# Side-chain replacements in a nanobody against a DUF1508 protein

The target is a DUF1508 domain-containing protein from Mycobacteriaceae.

Target sequence: MRLKGAKHVDYAMKCNKWYKLRPGDYTFTTWVGDDQLTYRVVRQQDGWLLSRKVAGAGLLILGAPAKTLSEAQAVAEADAEVGL

Starting nanobody, numbered sequentially along the chain: QVQLQESGGGLVAAGGSLRLSCAASGNNFVLNLMGWYRQAPGKERELVASIYSYGRIDYADSVKGRFTISRDNAKNTVYLAMASLKPEDTAVYYCAAKAIVLRGGGSPVAERYDYWGQGTQVTVSS

A model of the two together, with the target as the first chain:
């Protein structure tokens, strides 16, 4: 039985900015000008820990672990928005 | 909550220099971007300079080579050193910041938060 709208899954995957390195370990890379920003969200016992790496500036832990993967990813995307 | 307080404005002769400061205070936030806007009478507010927490700096073309933005992350303070001032630099200068707010337990909130200071007047006389 073929479902109408089944292509919705493929469309959602094409819009996903996050790359799954392995179960519980996701990365998102973007650029602000020439600066490469790499975000990583890693599953821990108490939630999902978000970090940001920028060459020359080092690694920053952005707060305590978030409750969900989606929440941690949304914070990274908000942190990555350019411009005032 | 984040509060921004500007200081260092005033009256200065053309060709002179002035240094603005903006201190961010409050709890449970991470500032990723700070900067300065200005608004002259009858004109729209325009970006002057911005600086990211990781060191990237952007300037408006009209101020490049004359203005220098810097920040002290330990003090959550941004500075604007203004040199070779011109009458057209006369405006109210506003500090602005983009922050990630942390909950009481320290986890971040998934929203972009923008903050503004009250402004400081810079007047450059001919």
């Amino acid at each position: 039985m073929r479902l109408k709208g089944a292509k919705h899954v493929d469309y959602a995957m094409k819009c996903n900015k996050w790359y799954k390195l392995r179960p519980g370990d996701y990365t998102f890379t973007t650029w602000v000008g020439d600066d490469q920003l790499t975000y990583r969200v890693v599953r821990q016992q108490d939630g999902w820990l978000l970090s940001r790496k920028v060459a020359g500036a080092g690694l920053l832990i952005l707060g305590a672990p978030a409750k969900t993967l989606s929440e941690a990813q949304a914070v990274a995307e908000a942190d990555a928005e350019v411009g005032l | 909550q984040v509060q921004l307080q500007e200081s260092g404005g005033g009256l200065v002769a053309a060709g002179g220099s002035l240094r603005l400061s903006c201190a961010a205070s409050g709890n449970n936030f991470v500032l990723n971007l700070m900067g300065w806007y200005r608004q002259a009478p009858g004109k729209e507010r325009e970006l002057v300079a911005s600086i990211y927490s990781y060191g990237r700096i952007d300037y408006a073309d009209s101020v490049k080579g004359r203005f220098t933005i810097s920040r002290d992350n330990a003090k959550n303070t941004v500075y604007l050193a203004m040199a070779s001032l011109k009458p057209e630099d006369t405006a109210v200068y506003y500090c602005a910041a983009k922050a990630i707010v942390l909950r009481g337990g320290g986890s971040p909130v998934a929203e972009r938060y923008d903050y503004w200071g009250q402004g400081t007047q810079v007047t450059v006389s001919s």

All structures and outcomes here come from prediction, with no affinity measured.

1. Arg56→Lys/Ser107→Asp/Ala110→Leu is strongly disfavored by the calculation. In the starting nanobody, Arg56 of CDR2 forms a salt bridge with target Asp35 and a hydrogen bond to the Val32 backbone. In CDR3, Ser107 grazes target Ala64 and Pro65, while Ala110 rests against helical Ala74 and Val75. The mutant has no reliable binding geometry, and no single replacement can be blamed.

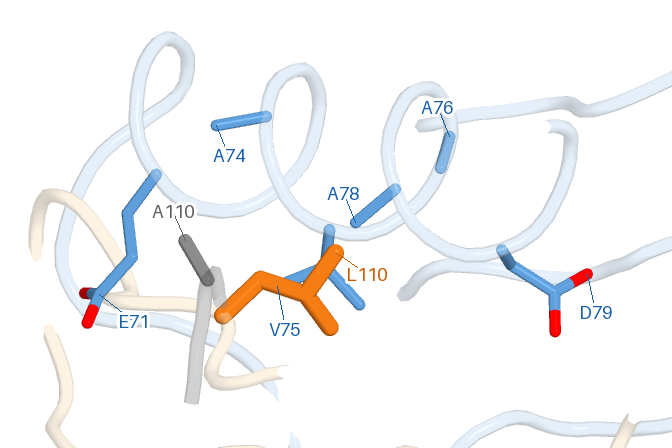
Ala110→Leu, superimposed on the earlier pose, near target Glu71, Ala74 and Val75, with the old side chain gray, the new orange and the target blue. The close-ups each come from a single predicted structure, whose polar contacts are dashed; the text follows the consensus of the predictions, so the two can differ.

2. With Val30→Ile in CDR1, the modelled interaction gets stronger. Valine only brushes target Leu60, whereas isoleucine packs against Leu62, its extra carbon probably helping it reach this hydrophobic loop. This mutant becomes the parent sequence.

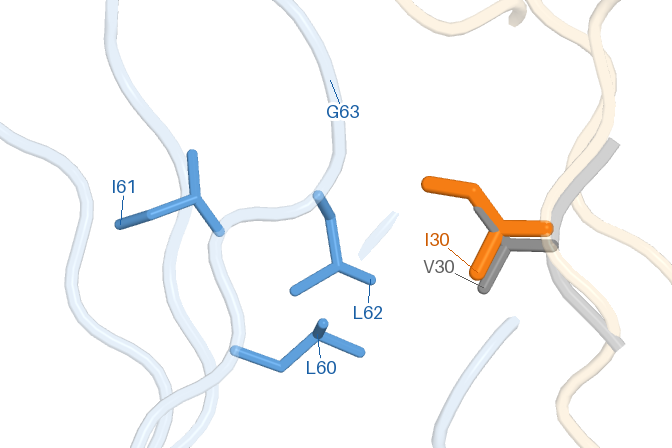
Val30→Ile beside target Leu60 and Leu62.

3. Ser53→Asp/Tyr113→Gln is superior by the score. At CDR2 position 53, a hydrogen bond to target Arg52 becomes a salt bridge, while CDR3 position 113 makes no lasting contact with either side chain. Charge pairing is the likely explanation, although the replacements are not tested separately. Both are carried forward.

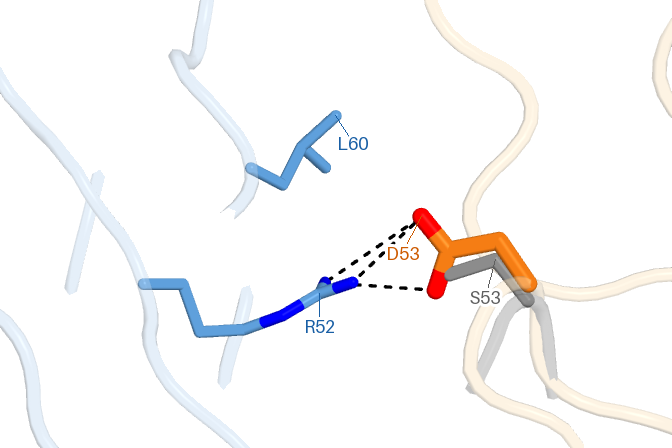
Ser53→Asp near target Arg52 and Leu60.

4. Tyr54→Arg in CDR2 makes the modelled interaction much weaker. The parent's aromatic ring lies against target Asp35, Leu37 and Val54, but the mutant cannot be placed with confidence. A flexible, charged side chain presumably suits this partly hydrophobic surface poorly, especially with target Arg52 nearby.

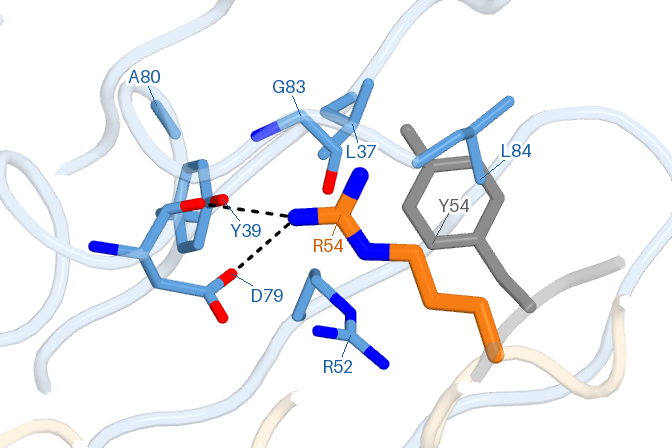
Tyr54→Arg near target Leu37, Tyr39 and Arg52.

5. Asp53→Ser/Arg103→Pro/Arg112→Ile is far inferior by the score. It removes the charges that pair Asp53 with target Arg52 and CDR3 Arg103 with target Glu71. It also replaces CDR3 Arg112, which hydrogen-bonds to the backbone of target Ala78 and Glu81. No dependable pose emerges, and the individual costs are unresolved.

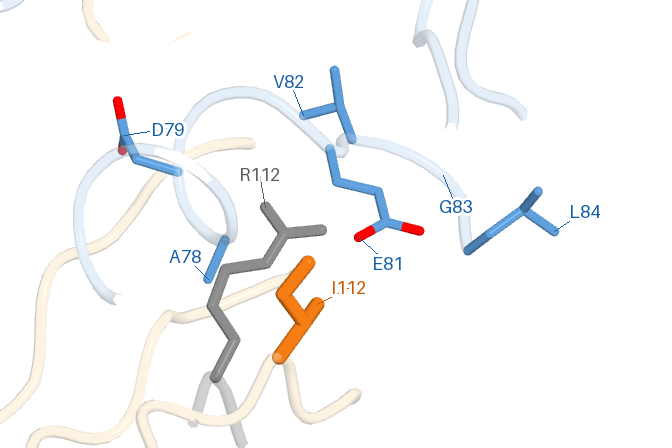
Arg112→Ile near target Ala78, Asp79 and Glu81.

6. Asp114→Ser in CDR3 leaves the score essentially unchanged. Neither side chain touches the target consistently. Nanobody Tyr37, Leu47 and Ser50 lose contacts with target Leu84, so such losses do not always carry a penalty. The parent sequence is retained.

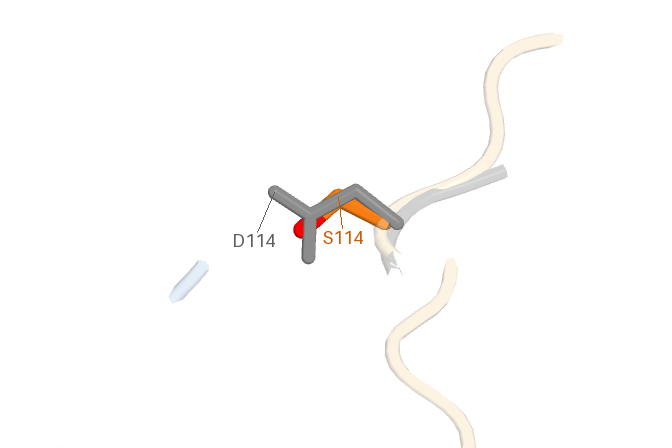
Asp114→Ser, with no target residue close enough to be drawn.

7. The calculation strongly disfavors Arg112→Tyr. Arginine engages target Ala78 and Glu81; tyrosine keeps Ala78 but trades Glu81 for Asp79 and Val82. Nanobody Asn32 and Tyr52 also lose backbone hydrogen bonds to the target. Despite its new contacts, the neutral ring appears a poor substitute for a positive charge on this acidic stretch.

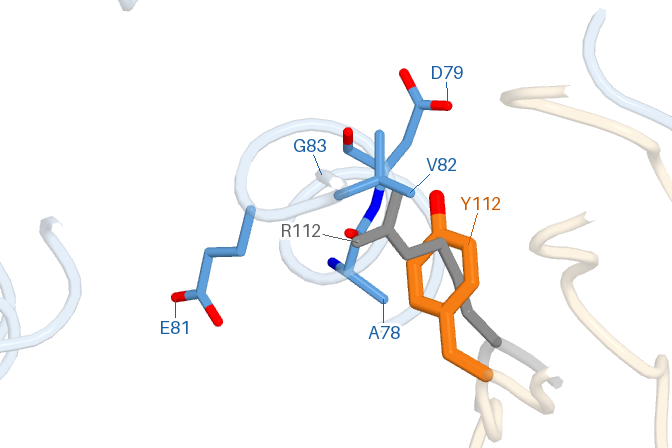
Arg112→Tyr near target Ala78, Asp79, Glu81 and Val82.

8. Pro108→Tyr in CDR3 is also far inferior by the score. Proline sits against target Val75, whereas tyrosine lies on Ala64 and Ala66 and hydrogen-bonds to the Ala64 backbone. Several nanobody contacts with target Leu84 disappear. Exchanging a compact, rigid residue for a bulky one may change how the loop settles.

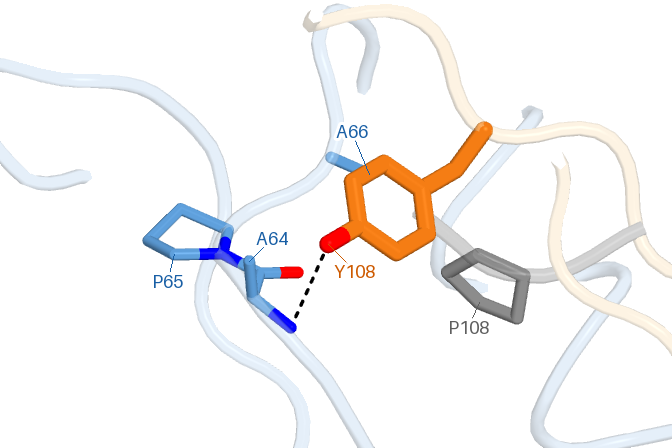
Pro108→Tyr near target Ala64, Pro65 and Ala66, with the old binder superimposed on the new pose.

9. With Arg103→Pro/Arg112→Ile/Asp114→Ser, the modelled interaction gets much weaker. The nanobody shifts, and Pro103 offers nothing in place of the salt bridge to target Glu71. Ile112 packs against target Ala78 and Asp79 without arginine's hydrogen bonds, and Ser114 just reaches Leu84. Since Asp114→Ser alone is neutral, one or both arginine replacements are probably responsible.

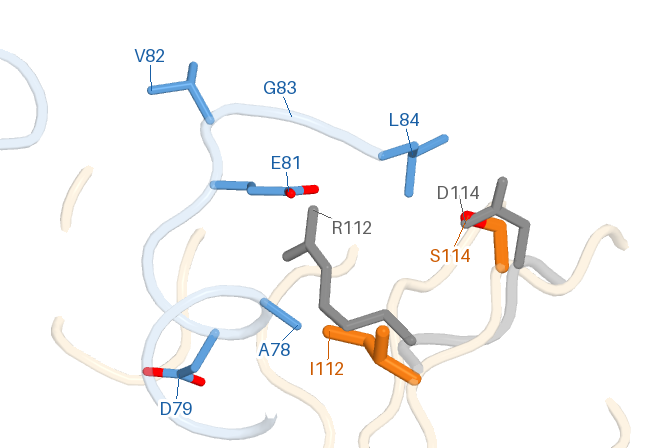
Arg112→Ile/Asp114→Ser near target Ala78, Asp79, Glu81 and Leu84.

10. Asn32→Lys/Ser50→Ile/Ile100→Trp is disfavored by the calculation. In CDR1, Lys32 forms a salt bridge with target Asp79 where asparagine made hydrogen bonds. In CDR3, Trp100 adds target Val75 to the Ala78 and Asp79 contacts of isoleucine. However, CDR2 position 50 moves from target Leu84 to Gly83, and framework Tyr37 and Leu47 lose contacts with Leu84. These losses may outweigh the gains.

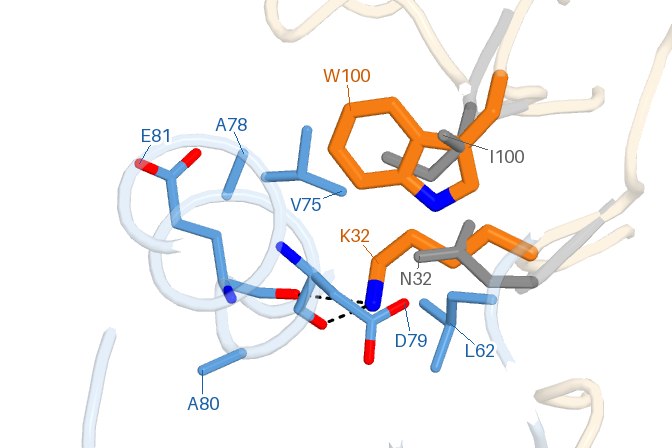
Ile100→Trp/Asn32→Lys near target Val75, Ala78, Asp79 and Glu81.

11. Leu102→Val/Pro108→Ala, both in CDR3, gives a weaker modelled interaction. Val102 loses leucine's marginal contact with target Gly63, while Ala108 still meets Val75. These small differences explain little, though losing proline's rigidity could matter.

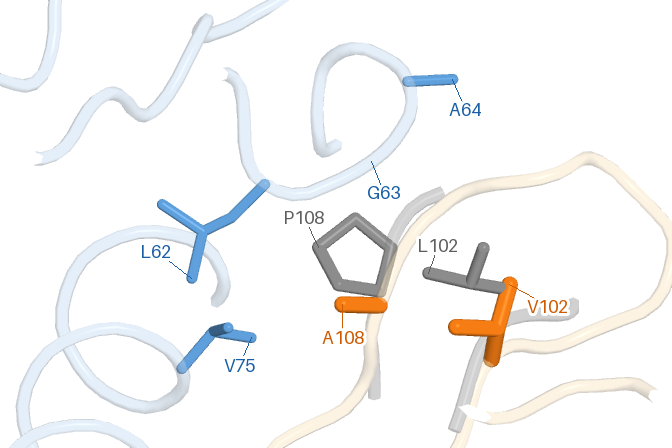
Pro108→Ala/Leu102→Val near target Gly63, Ala64 and Val75.

12. Leu33→Ile/Val109→Thr/Asp114→Ser is favored by the calculation. Ile33 in CDR1 covers target Gly83 and Leu84 as leucine did, Thr109 in CDR3 skims Val75 as valine did, and Ser114 stays clear of the target. Nanobody Lys98 gains a hydrogen bond to the Gly83 backbone, hinting at a better fit, but the contacts do not identify the cause. All three replacements enter the parent sequence.

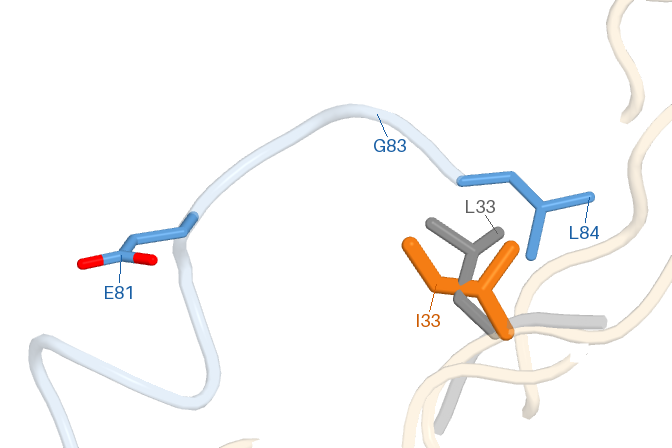
Leu33→Ile beside target Gly83 and Leu84.

13. Tyr52→Ser/Thr109→Pro is inferior by the score. Tyr52 in CDR2 packs against target Val82 and hydrogen-bonds to the Gly83 backbone; the shorter serine does neither. Pro109 no longer touches target Val75, and CDR3 loses its links to Glu71 and the Ala64 backbone. Either the missing ring or an altered loop could account for the result.

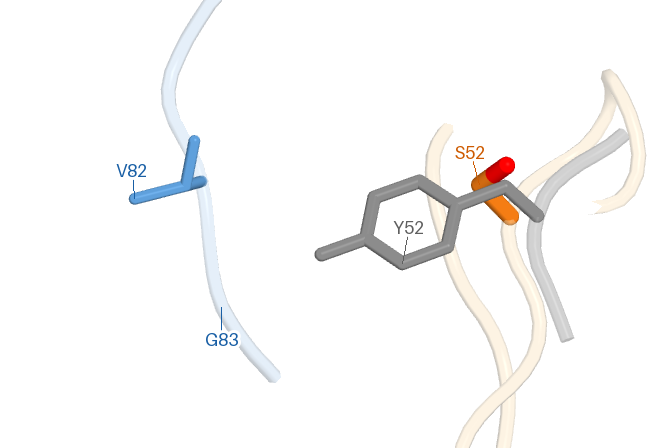
Tyr52→Ser near target Val82 and Gly83.

14. Ser50→Ile, now alone, makes the modelled interaction much weaker. Both side chains contact target Leu84, but with isoleucine, nanobody Tyr37 and Lys98 lose their backbone hydrogen bonds to Leu84 and Gly83, respectively. As in mutant 10, Leu47 loses its packing on Leu84. The branched side chain probably crowds the pocket holding this leucine.

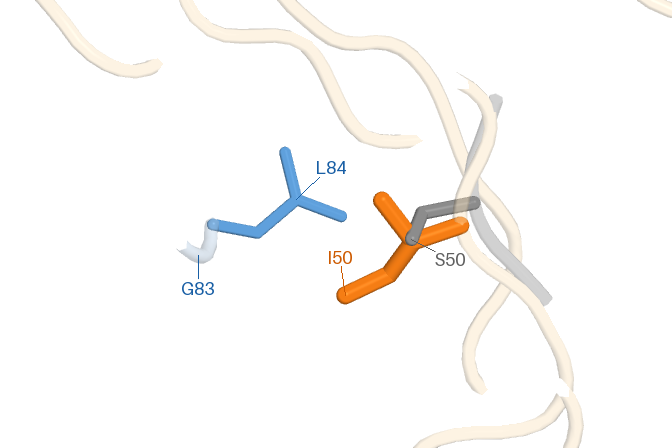
Ser50→Ile beside target Gly83 and Leu84.

15. The calculation disfavors Gly35→Ala in CDR1. Both residues make only slight contact with target Leu84, yet nanobody Ile33, Tyr37 and Leu47 lose interactions with it. Even a methyl group seems to take up space that the leucine needs.

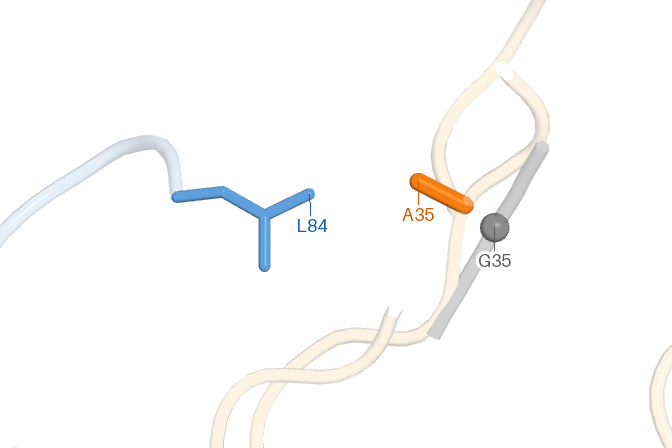
Gly35→Ala beside target Leu84.

16. Gly35→Ser/Ser107→Thr is far inferior by the score. Ser35 remains at the edge of target Leu84, and nanobody Tyr37 and Leu47 again lose contacts there. Ser107 packs against target Ala64, whereas threonine merely grazes Ala64, Pro65 and Ala66. Crowding at position 35 would agree with mutant 15, but threonine may also contribute.

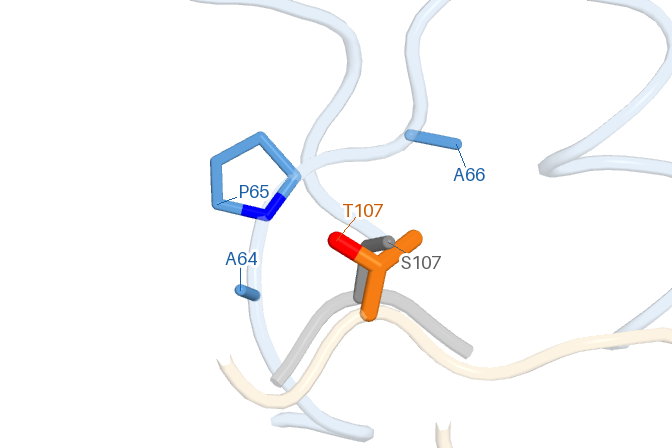
Ser107→Thr near target Ala64, Pro65 and Ala66.

17. With Ala110→Trp in CDR3, the modelled interaction gets weaker. Alanine fits against target Ala74 and Val75; tryptophan keeps Val75 and reaches Glu71, forming a hydrogen bond. Meanwhile, nanobody Arg103 loses its salt bridge to Glu71, and Gly106 its backbone hydrogen bond to Ala64. The large ring appears to displace the loop's existing contacts.

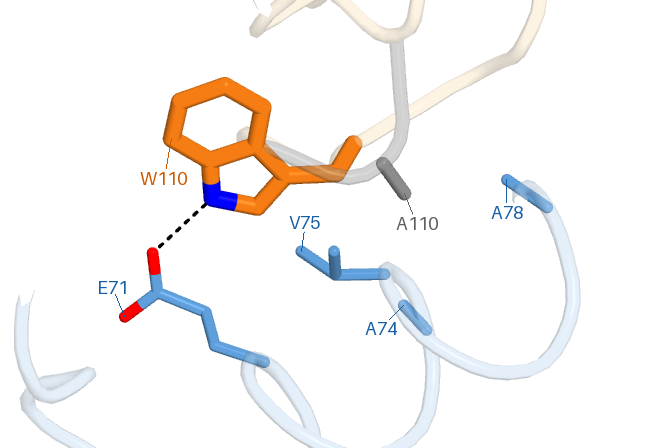
Ala110→Trp near target Glu71, Ala74 and Val75.

The best design overall is mutant 12, which carries Val30→Ile/Leu33→Ile/Ser53→Asp/Val109→Thr/Tyr113→Gln/Asp114→Ser. Its interface is confidently predicted, and it is far superior to the starting nanobody by the score.

Final sequence: QVQLQESGGGLVAAGGSLRLSCAASGNNFILNIMGWYRQAPGKERELVASIYDYGRIDYADSVKGRFTISRDNAKNTVYLAMASLKPEDTAVYYCAAKAIVLRGGGSPTAERQSYWGQGTQVTVSS

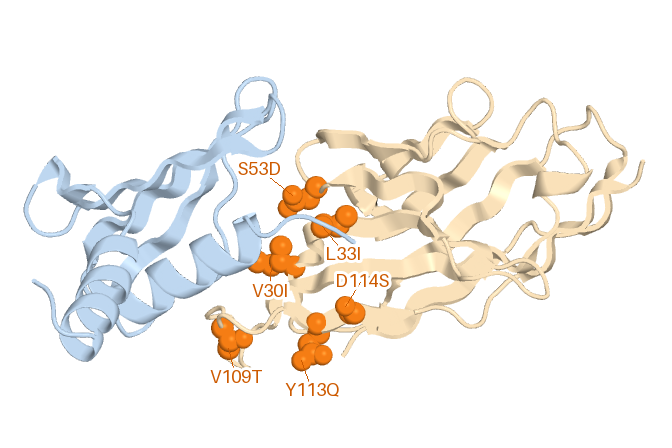
The final complex, with the target pale blue, the nanobody pale orange and side chains that differ from the start shown as orange spheres.

The predictions favor a binder that leaves room for target Leu84 and its neighbors at the end of the chain. Nanobody Ile33, Tyr37, Leu47, Ala96 and Lys98 surround this leucine, while Gly35 and Ser50 are best kept small. Hydrophobic or aromatic side chains suit the surrounding surfaces: Ile30 against target Leu62, Tyr52 against Val82, Tyr54 against Leu37 and Val54, and Ile100 against Ala78. Compact Pro108 and Ala110 suit the target helix at Val75.

The favored design also complements the target's charges. Nanobody Asp53 pairs with target Arg52, despite lying near the like-charged Asp79, and Arg56, Arg103 and Arg112 pair with target Asp35, Glu71 and Glu81, respectively. Nanobody Asn32 supplies hydrogen bonds to Asp79. The calculations argue against added bulk at nanobody positions 35, 50, 108 and 110, arginine at 54, and loss of the arginine at 112, even when a replacement makes new contacts of its own.